User: The target is an HTH marR-type domain-containing protein from an unclassified Rhodococcus, possibly just one domain of it.

Target sequence: MSRVNSAQLPFSLLSCAHVLADGIQSGMSTRGFDDLRPAHGFLFARVSGAGCTTSEIAAHLGVTKQAASQMTDQLVESSYLERVENPRDKRSTLIMLTPKGIRATRAAEECALAVYRQWESAVGAEQLMQMGETLATLAVPGRLRPLW

Starting minibinder sequence: MFFFFEFFKELLKEALKILKKYEKGDKKSKNSHIAKYLLKRLKKAIKEFEETKDEDLVIDYFEAMFRYAKYLGDKVYEKIKKLKDKLERASKER

Backbone model:
Amino acid sequence: MSRVNSAQLPFSLLSCAHVLADGIQSGMSTRGFDDLRPAHGFLFARVSGAGCTTSEIAAHLGVTKQAASQMTDQLVESSYLERVENPRDKRSTLIMLTPKGIRATRAAEECALAVYRQWESAVGAEQLMQMGETLATLAVPGRLRPLW
Amino acid sequence: MFFFFEFFKELLKEALKILKKYEKGDKKSKNSHIAKYLLKRLKKAIKEFEETKDEDLVIDYFEAMFRYAKYLGDKVYEKIKKLKDKLERASKER
Repeated sequence: MSRVNSAQLPFSLLSCAHVLADGIQSGMSTRGFDDLRPAHGFLFARVSGAGCTTSEIAAHLGVTKQAASQMTDQLVESSYLERVENPRDKRSTLIMLTPKGIRATRAAEECALAVYRQWESAVGAEQLMQMGETLATLAVPGRLRPLW
Repeated sequence: MFFFFEFFKELLKEALKILKKYEKGDKKSKNSHIAKYLLKRLKKAIKEFEETKDEDLVIDYFEAMFRYAKYLGDKVYEKIKKLKDKLERASKER
């Protein structure tokens, strides 16, 4: 029997986040996406919907608009993203995934699933599912600034 | 394989017809930018495929199009799914 007290929980959560990030980073590198970092994966997840503005990316990641714009420009230059006209607001553009960006997003999802499988093997499917549901209850949307 | 070239080219052209019909028949849609974007990428994919005969370009395009197709409505989504399924069967046979 193992108990986690209030002093230990923050370290356990941060350690799990780093295990996930490291597993994704390693798997992405193996799949030929050496030029991507975990922050890019969170950005791709936000863009995967119907597209988004740079301001929406900034809010999602919890970074400044300038930082989001610089990251977006890098990913456009590397052909992961493309800017398109925003039909609702000509003063802004929407950011869309290219086919390369979609391949990278799928690869990141597969890498995350691989870490999930490792955790499932360690603690069992039911316990892992319960942890996921508890975390979803506690999580605050729009704050995904990576700690690594 | 040259005979797969014509098959993949026809899949891309059928996708073009579906997206053009959607764009012409659509009023101001929340997601009009998606159809416009997919058309832009499709035209590039057709040109590159005709030049290179690289079947992976077709596969990459349909994976991208399928991911966005759900924002264009169930009718368009199902038509794109049928094309993607044809592509997957052909890819397994080569």

Model: All structures and binding outcomes here are computed predictions, not experimental measurements.

User: What does Tyr37Gln, in the binder's second helix, do?

Model: It is predicted to weaken binding greatly. Tyr37 lies against the target's Glu82, Val84 and Met96 and hydrogen-bonds to the backbone of Leu97. With glutamine, the binder has no reliable placement on the target. A flexible, polar side chain is probably a poor substitute for a broad ring on this partly hydrophobic strand surface. The starting design remains the best design so far.

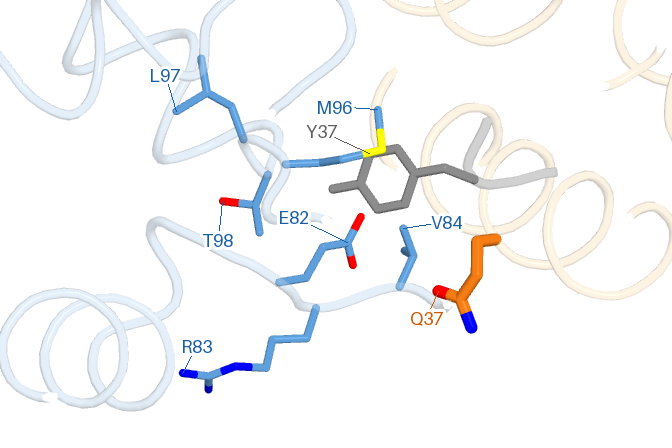
Tyr37Gln near target Glu82, Val84, Met96 and Leu97, with the old side chain in gray, the new one in orange and target residues in blue. The close-ups each come from a single predicted structure, whose polar contacts are dashed; a bond that most other predictions lack is treated as absent in the text.

User: What about Glu63Gln, in the third helix?

Model: Predicted binding is essentially unchanged. Glu63 forms a salt bridge with the target's Arg106, whereas the neutral glutamine only grazes that arginine. The charge pair seems to contribute little, as is common for salt bridges exposed to water. The mutation is not kept.

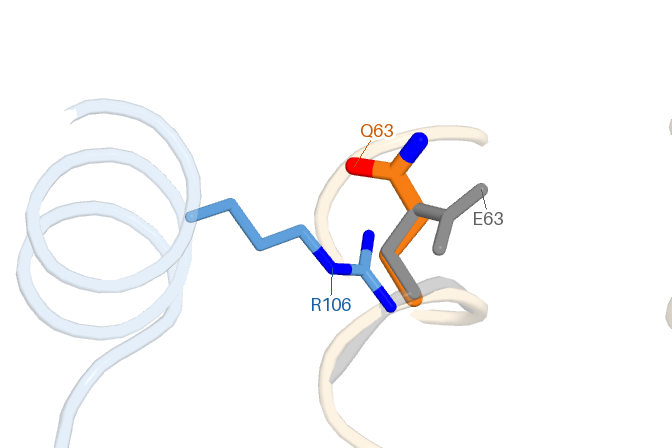
Glu63Gln beside target Arg106.

User: How does Lys30Arg, in a binder loop, fare?

Model: It makes no appreciable difference to predicted binding. Lys30 rests against the target's Arg88, and arginine keeps that contact while bringing its positive charge near the target's. Elsewhere, the binder's Arg67 is no longer close to the similarly charged target Arg106. These shifts yield no net benefit, so Lys30 stays.

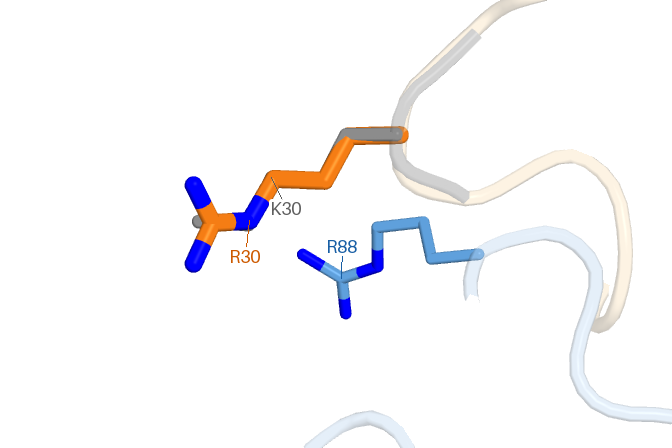
Lys30Arg beside target Arg88.

User: And His33Met, in the second helix?

Model: The predicted effect is negative. His33 hydrogen-bonds to the backbone of the target's Ala50 and sits against Pro87 and Leu94. Methionine touches Asn86 and Leu94, but its side chain cannot supply that hydrogen bond.

The surroundings adjust too: the binder's Lys30 reaches target Ala50 and bonds to the Gly51 backbone, binder Lys28 approaches the positive target Arg88, and binder Arg67 moves away from target Arg106. The new contacts apparently do not make up for the polar ring, and His33 is retained.

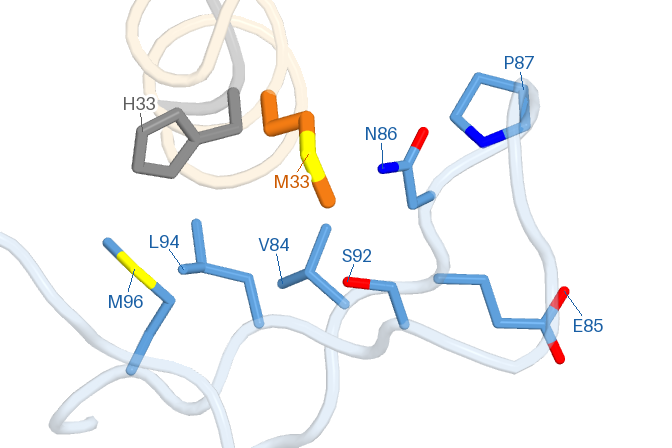
His33Met among target Val84, Asn86, Pro87 and Leu94.

User: What happens with Arg67Ile, in the third helix?

Model: Predicted binding stays about level. Arg67 touches the target's Ile102 and forms a salt bridge with Glu109, but also lies near the positive Arg106. Isoleucine keeps only the Ile102 contact. Losing an attraction and a repulsion together may cancel out, or both may be weak. The mutation is not carried forward.

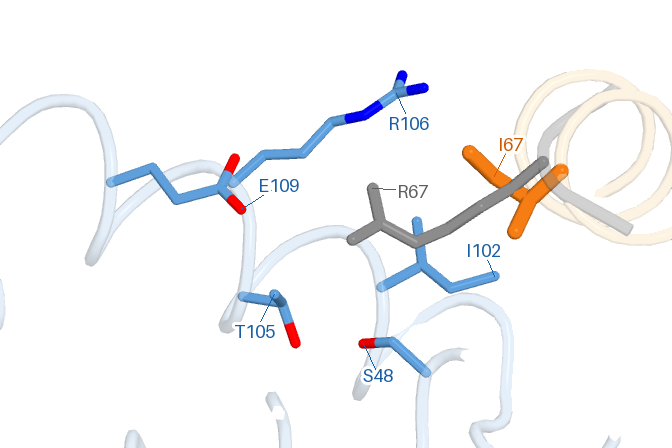
Arg67Ile near target Ile102, Arg106 and Glu109.

User: What does Lys44Tyr do in the second helix?

Model: It is predicted to weaken binding. Lys44 has no persistent contact with the target, yet the tyrosine mutant cannot be positioned with confidence. The contacts do not explain this result, and the lysine stays.

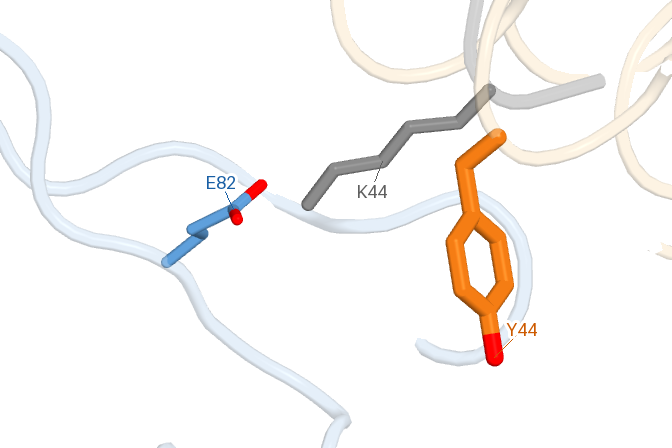
Lys44Tyr with target Glu82.

User: How about Tyr71Asp, in the third helix?

Model: The predicted effect is strongly negative. Tyr71 covers the target's Gly49 and Ala50, and the aspartate mutant has no dependable binding arrangement. These small loop residues leave the backbone accessible to a flat ring. A short, charged side chain would cover less of it and is costly to shield from water, which may explain the loss. Tyr71 is kept.

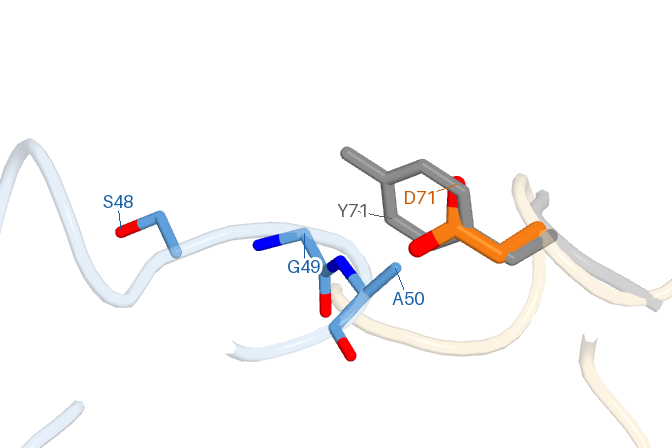
Tyr71Asp by target Ser48, Gly49 and Ala50.

User: And Tyr68Phe, on the same helix?

Model: This mutation is predicted to weaken binding sharply. Tyr68 nestles against the target's Met96 and Ile102 and hydrogen-bonds to the backbone of Leu97. Phenylalanine lacks only the hydroxyl, yet the modelled complex becomes uncertain. That suggests the hydroxyl's bond to the backbone is an important anchor, and the design keeps Tyr68.

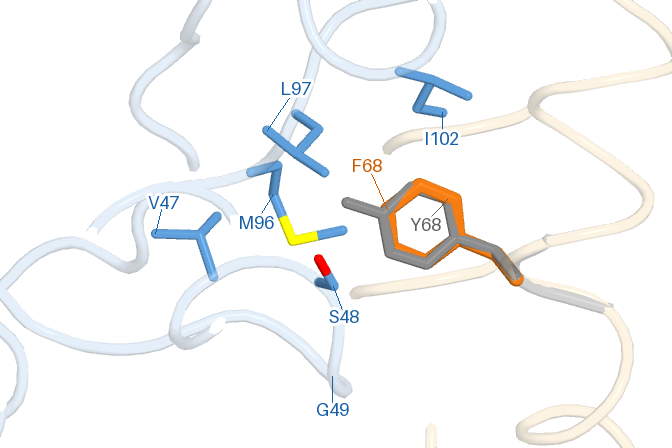
Tyr68Phe laid onto the earlier design's pose, near target Met96, Leu97 and Ile102.

User: What is the effect of Tyr37Asp?

Model: Predicted binding is much weaker. As with glutamine, no trustworthy complex emerges once the ring over the target's Glu82, Val84 and Met96 is gone. Both mutants probably suffer from lost nonpolar coverage, and aspartate may also be repelled by Glu82. The starting design is still the best design so far.

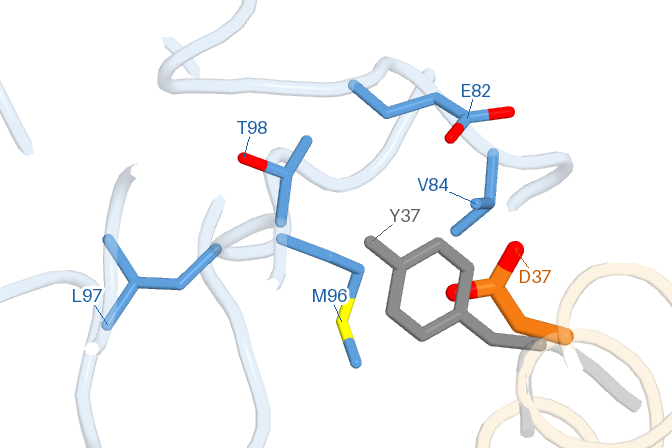
Tyr37Asp laid onto the earlier design's pose, near target Glu82, Val84 and Met96.

User: What is the effect of Tyr37Phe?

Model: It is predicted to strengthen binding. Phenylalanine gives up the hydrogen bond to the target's Leu97 backbone but preserves the contacts with Glu82, Val84 and Met96. The binder's Arg41 also gains a contact with target Thr98.

Alongside the glutamine and aspartate mutants, this suggests that the ring is what counts at position 37. The hydroxyl may cost more to pull out of water than its bond repays, in contrast to that of the binder's Tyr68. This mutant becomes the best design so far.

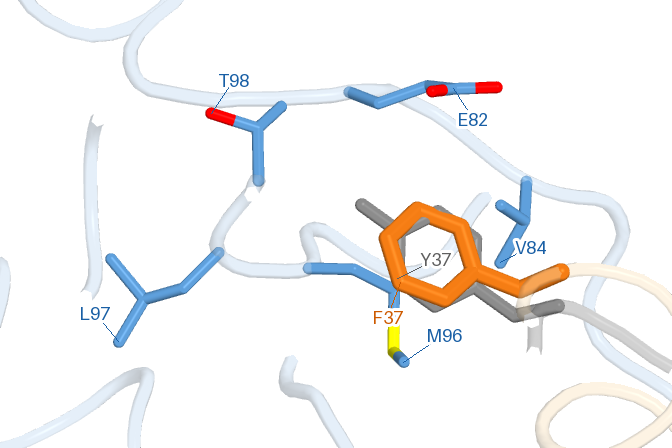
Tyr37Phe against target Glu82, Val84, Met96 and Leu97.

User: With Phe37 in place, what does Arg41His do, one helical turn away?

Model: The predicted effect is positive. Arg41 forms a salt bridge with the target's Glu82 and leans on Thr98 and Pro99. Histidine maintains both of the latter contacts and engages Glu82 through a hydrogen bond. A compact ring may do the same job with less flexibility to lose on binding, so a full positive charge seems unnecessary. His41 joins Phe37 in the best design so far.

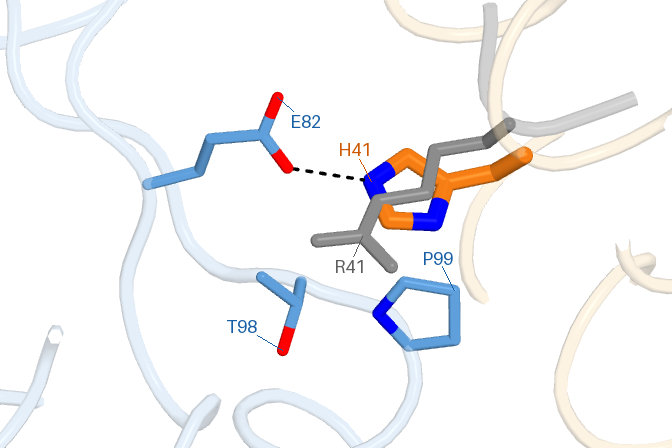
Arg41His with target Glu82, Thr98 and Pro99.

User: How does Arg67His fare on that background?

Model: It is predicted to strengthen binding. In this design, Arg67 contacts only the target's Ile102. Histidine keeps that contact, settles against Ser48 and hydrogen-bonds to its backbone. Isoleucine, which also touched Ile102, made no difference in the starting design, so the gain plausibly comes from the new hold on Ser48 more than from removing the charge. His67 is carried forward with Phe37 and His41.

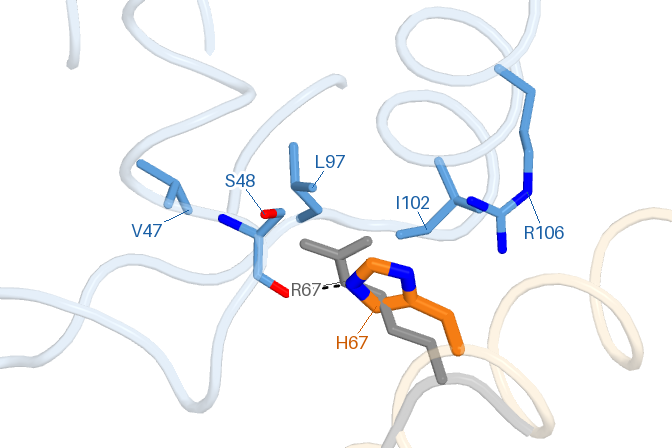
Arg67His near target Ser48, Ile102 and Arg106.

User: What about His33Asn?

Model: The mutation is predicted to weaken binding. His33 now touches the target's Val84, Pro87 and Leu94 while bonding to the Ala50 backbone. The smaller asparagine retains only Pro87 and, although polar, does not form the hydrogen bond. Taken with methionine, this suggests the site needs both histidine's shape and its well-placed nitrogen. His33 stays.

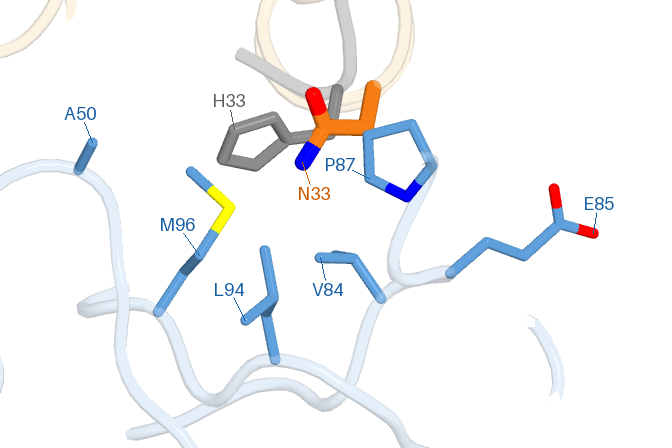
His33Asn among target Ala50, Val84, Pro87 and Leu94.

User: And Ala64Gly, in the third helix?

Model: Its predicted effect is negative. The methyl group of Ala64 fits against the target's Pro99. Glycine loses that contact and only brushes Ile102, although the binder's His33 gains a contact with target Met96. Removing the methyl probably leaves a small gap, and glycine also tends to destabilize helices. The alanine is retained.

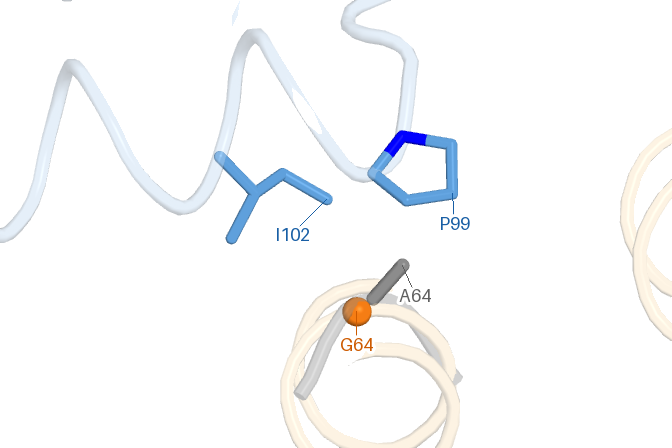
Ala64Gly beside target Pro99 and Ile102.

User: What happens with Lys30Ser?

Model: Predicted binding hardly moves. In the best design so far, Lys30 only skims the target's Pro87 and Arg88. Serine forms a hydrogen bond with Arg88, but a bond between two loops may gain little over bonds to water. With arginine also making no difference, this position looks tolerant. The mutation is not kept.

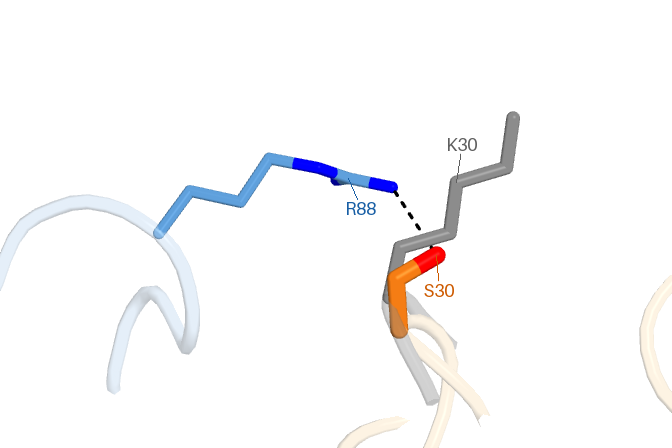
Lys30Ser beside target Arg88.

User: What does Phe37Gly do?

Model: It is predicted to weaken binding severely. Phe37 spans the target's Glu82, Val84 and Met96, whereas glycine makes no lasting contact with the target. The binder's His41 picks up a close contact with Glu82, which evidently cannot compensate. All the mutants at position 37 point to a need for a large ring over this surface, so Phe37 remains.

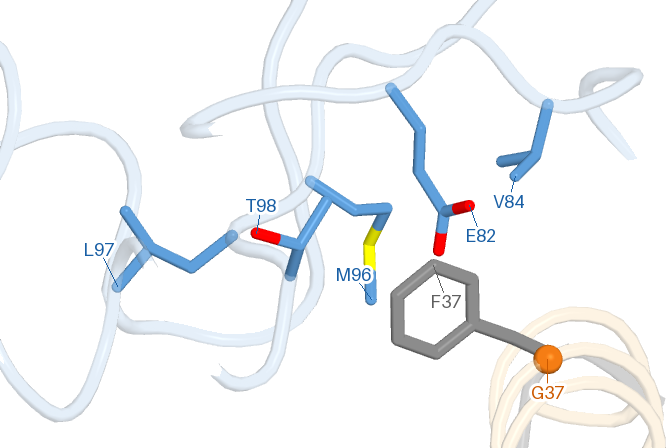
Phe37Gly near target Glu82, Val84 and Met96.

User: How about Glu93Lys, in the fourth helix?

Model: The predicted effect is neutral. Neither glutamate nor lysine holds a contact with the target, so the charge reversal probably lies too far from the interface to matter. The design keeps Glu93.

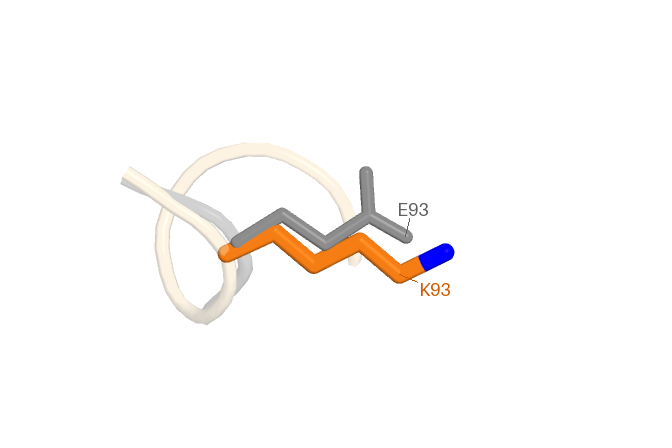
Glu93Lys, with no target residue near enough to be drawn.

User: And Glu63Gly?

Model: Predicted binding is about the same. Glu63 has only glancing contact with the target's Ile102 and Arg106 in this design, and so does glycine. This agrees with the glutamine mutant in suggesting that the side chain adds little. The mutation is not adopted.

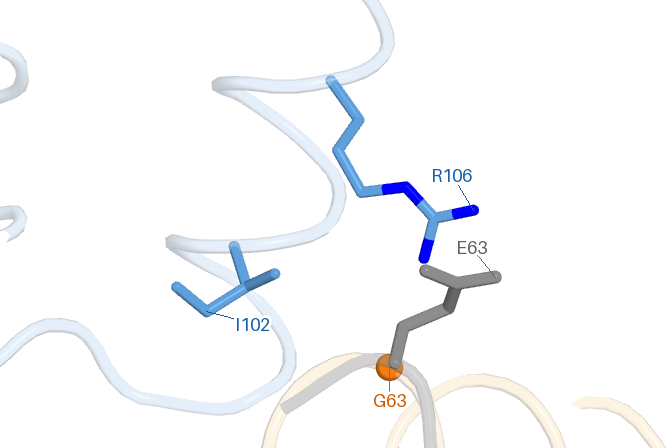
Glu63Gly near target Ile102 and Arg106.

User: Which design is best overall?

Model: The one combining Tyr37Phe, Arg41His and Arg67His. It is predicted to bind much more strongly than the starting design, and its interface is modelled with confidence.

Final sequence: MFFFFEFFKELLKEALKILKKYEKGDKKSKNSHIAKFLLKHLKKAIKEFEETKDEDLVIDYFEAMFHYAKYLGDKVYEKIKKLKDKLERASKER

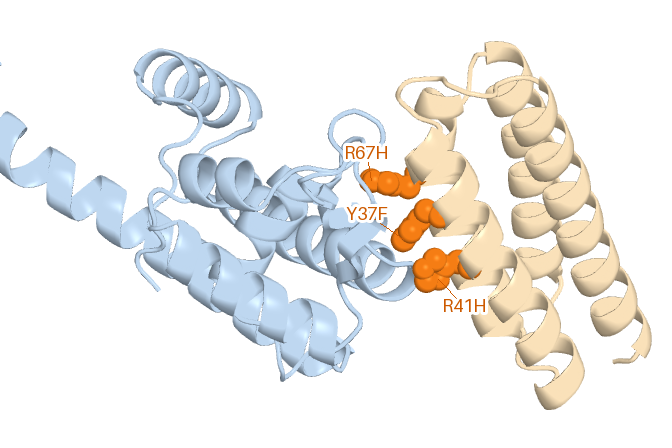
The whole final complex, with the target in pale blue, the binder in pale orange and the side chains that differ from the start as orange spheres.

User: What does this target want from a binder?

Model: The predictions favor rings on the binder's second and third helices, with polar groups placed where they can meet a suitable partner, often the target's backbone.

On the second helix, they favor phenylalanine at 37, covering the target's Glu82, Val84 and Met96. Histidine suits position 33, where it bonds to the target's Ala50 backbone and fits against Val84, Pro87 and Leu94. It also suits position 41, bonding to target Glu82 beside Pro99.

On the third helix, they favor tyrosine at 68, with its hydroxyl reaching the target's Leu97 backbone, and tyrosine at 71 over target Gly49 and Ala50. Histidine at 67 adds a bond to the target's Ser48 backbone, and alanine at 64 fills the space by target Pro99.

The binder's Ile34 also touches target Ala50, while binder Lys40 and Asp60 form salt bridges with target Glu82 and Arg103, respectively, but no mutant tests their importance. Binder positions 30, 63 and 93 appear tolerant of change.

The predictions argue against small or nonaromatic polar residues at 37, aspartate at 71, removing the hydroxyl at 68, methionine or asparagine at 33, glycine at 64 and, for unclear reasons, tyrosine at 44. Overall, they favor close-fitting rings and selected hydrogen bonds over charge pairs at the edge of the interface.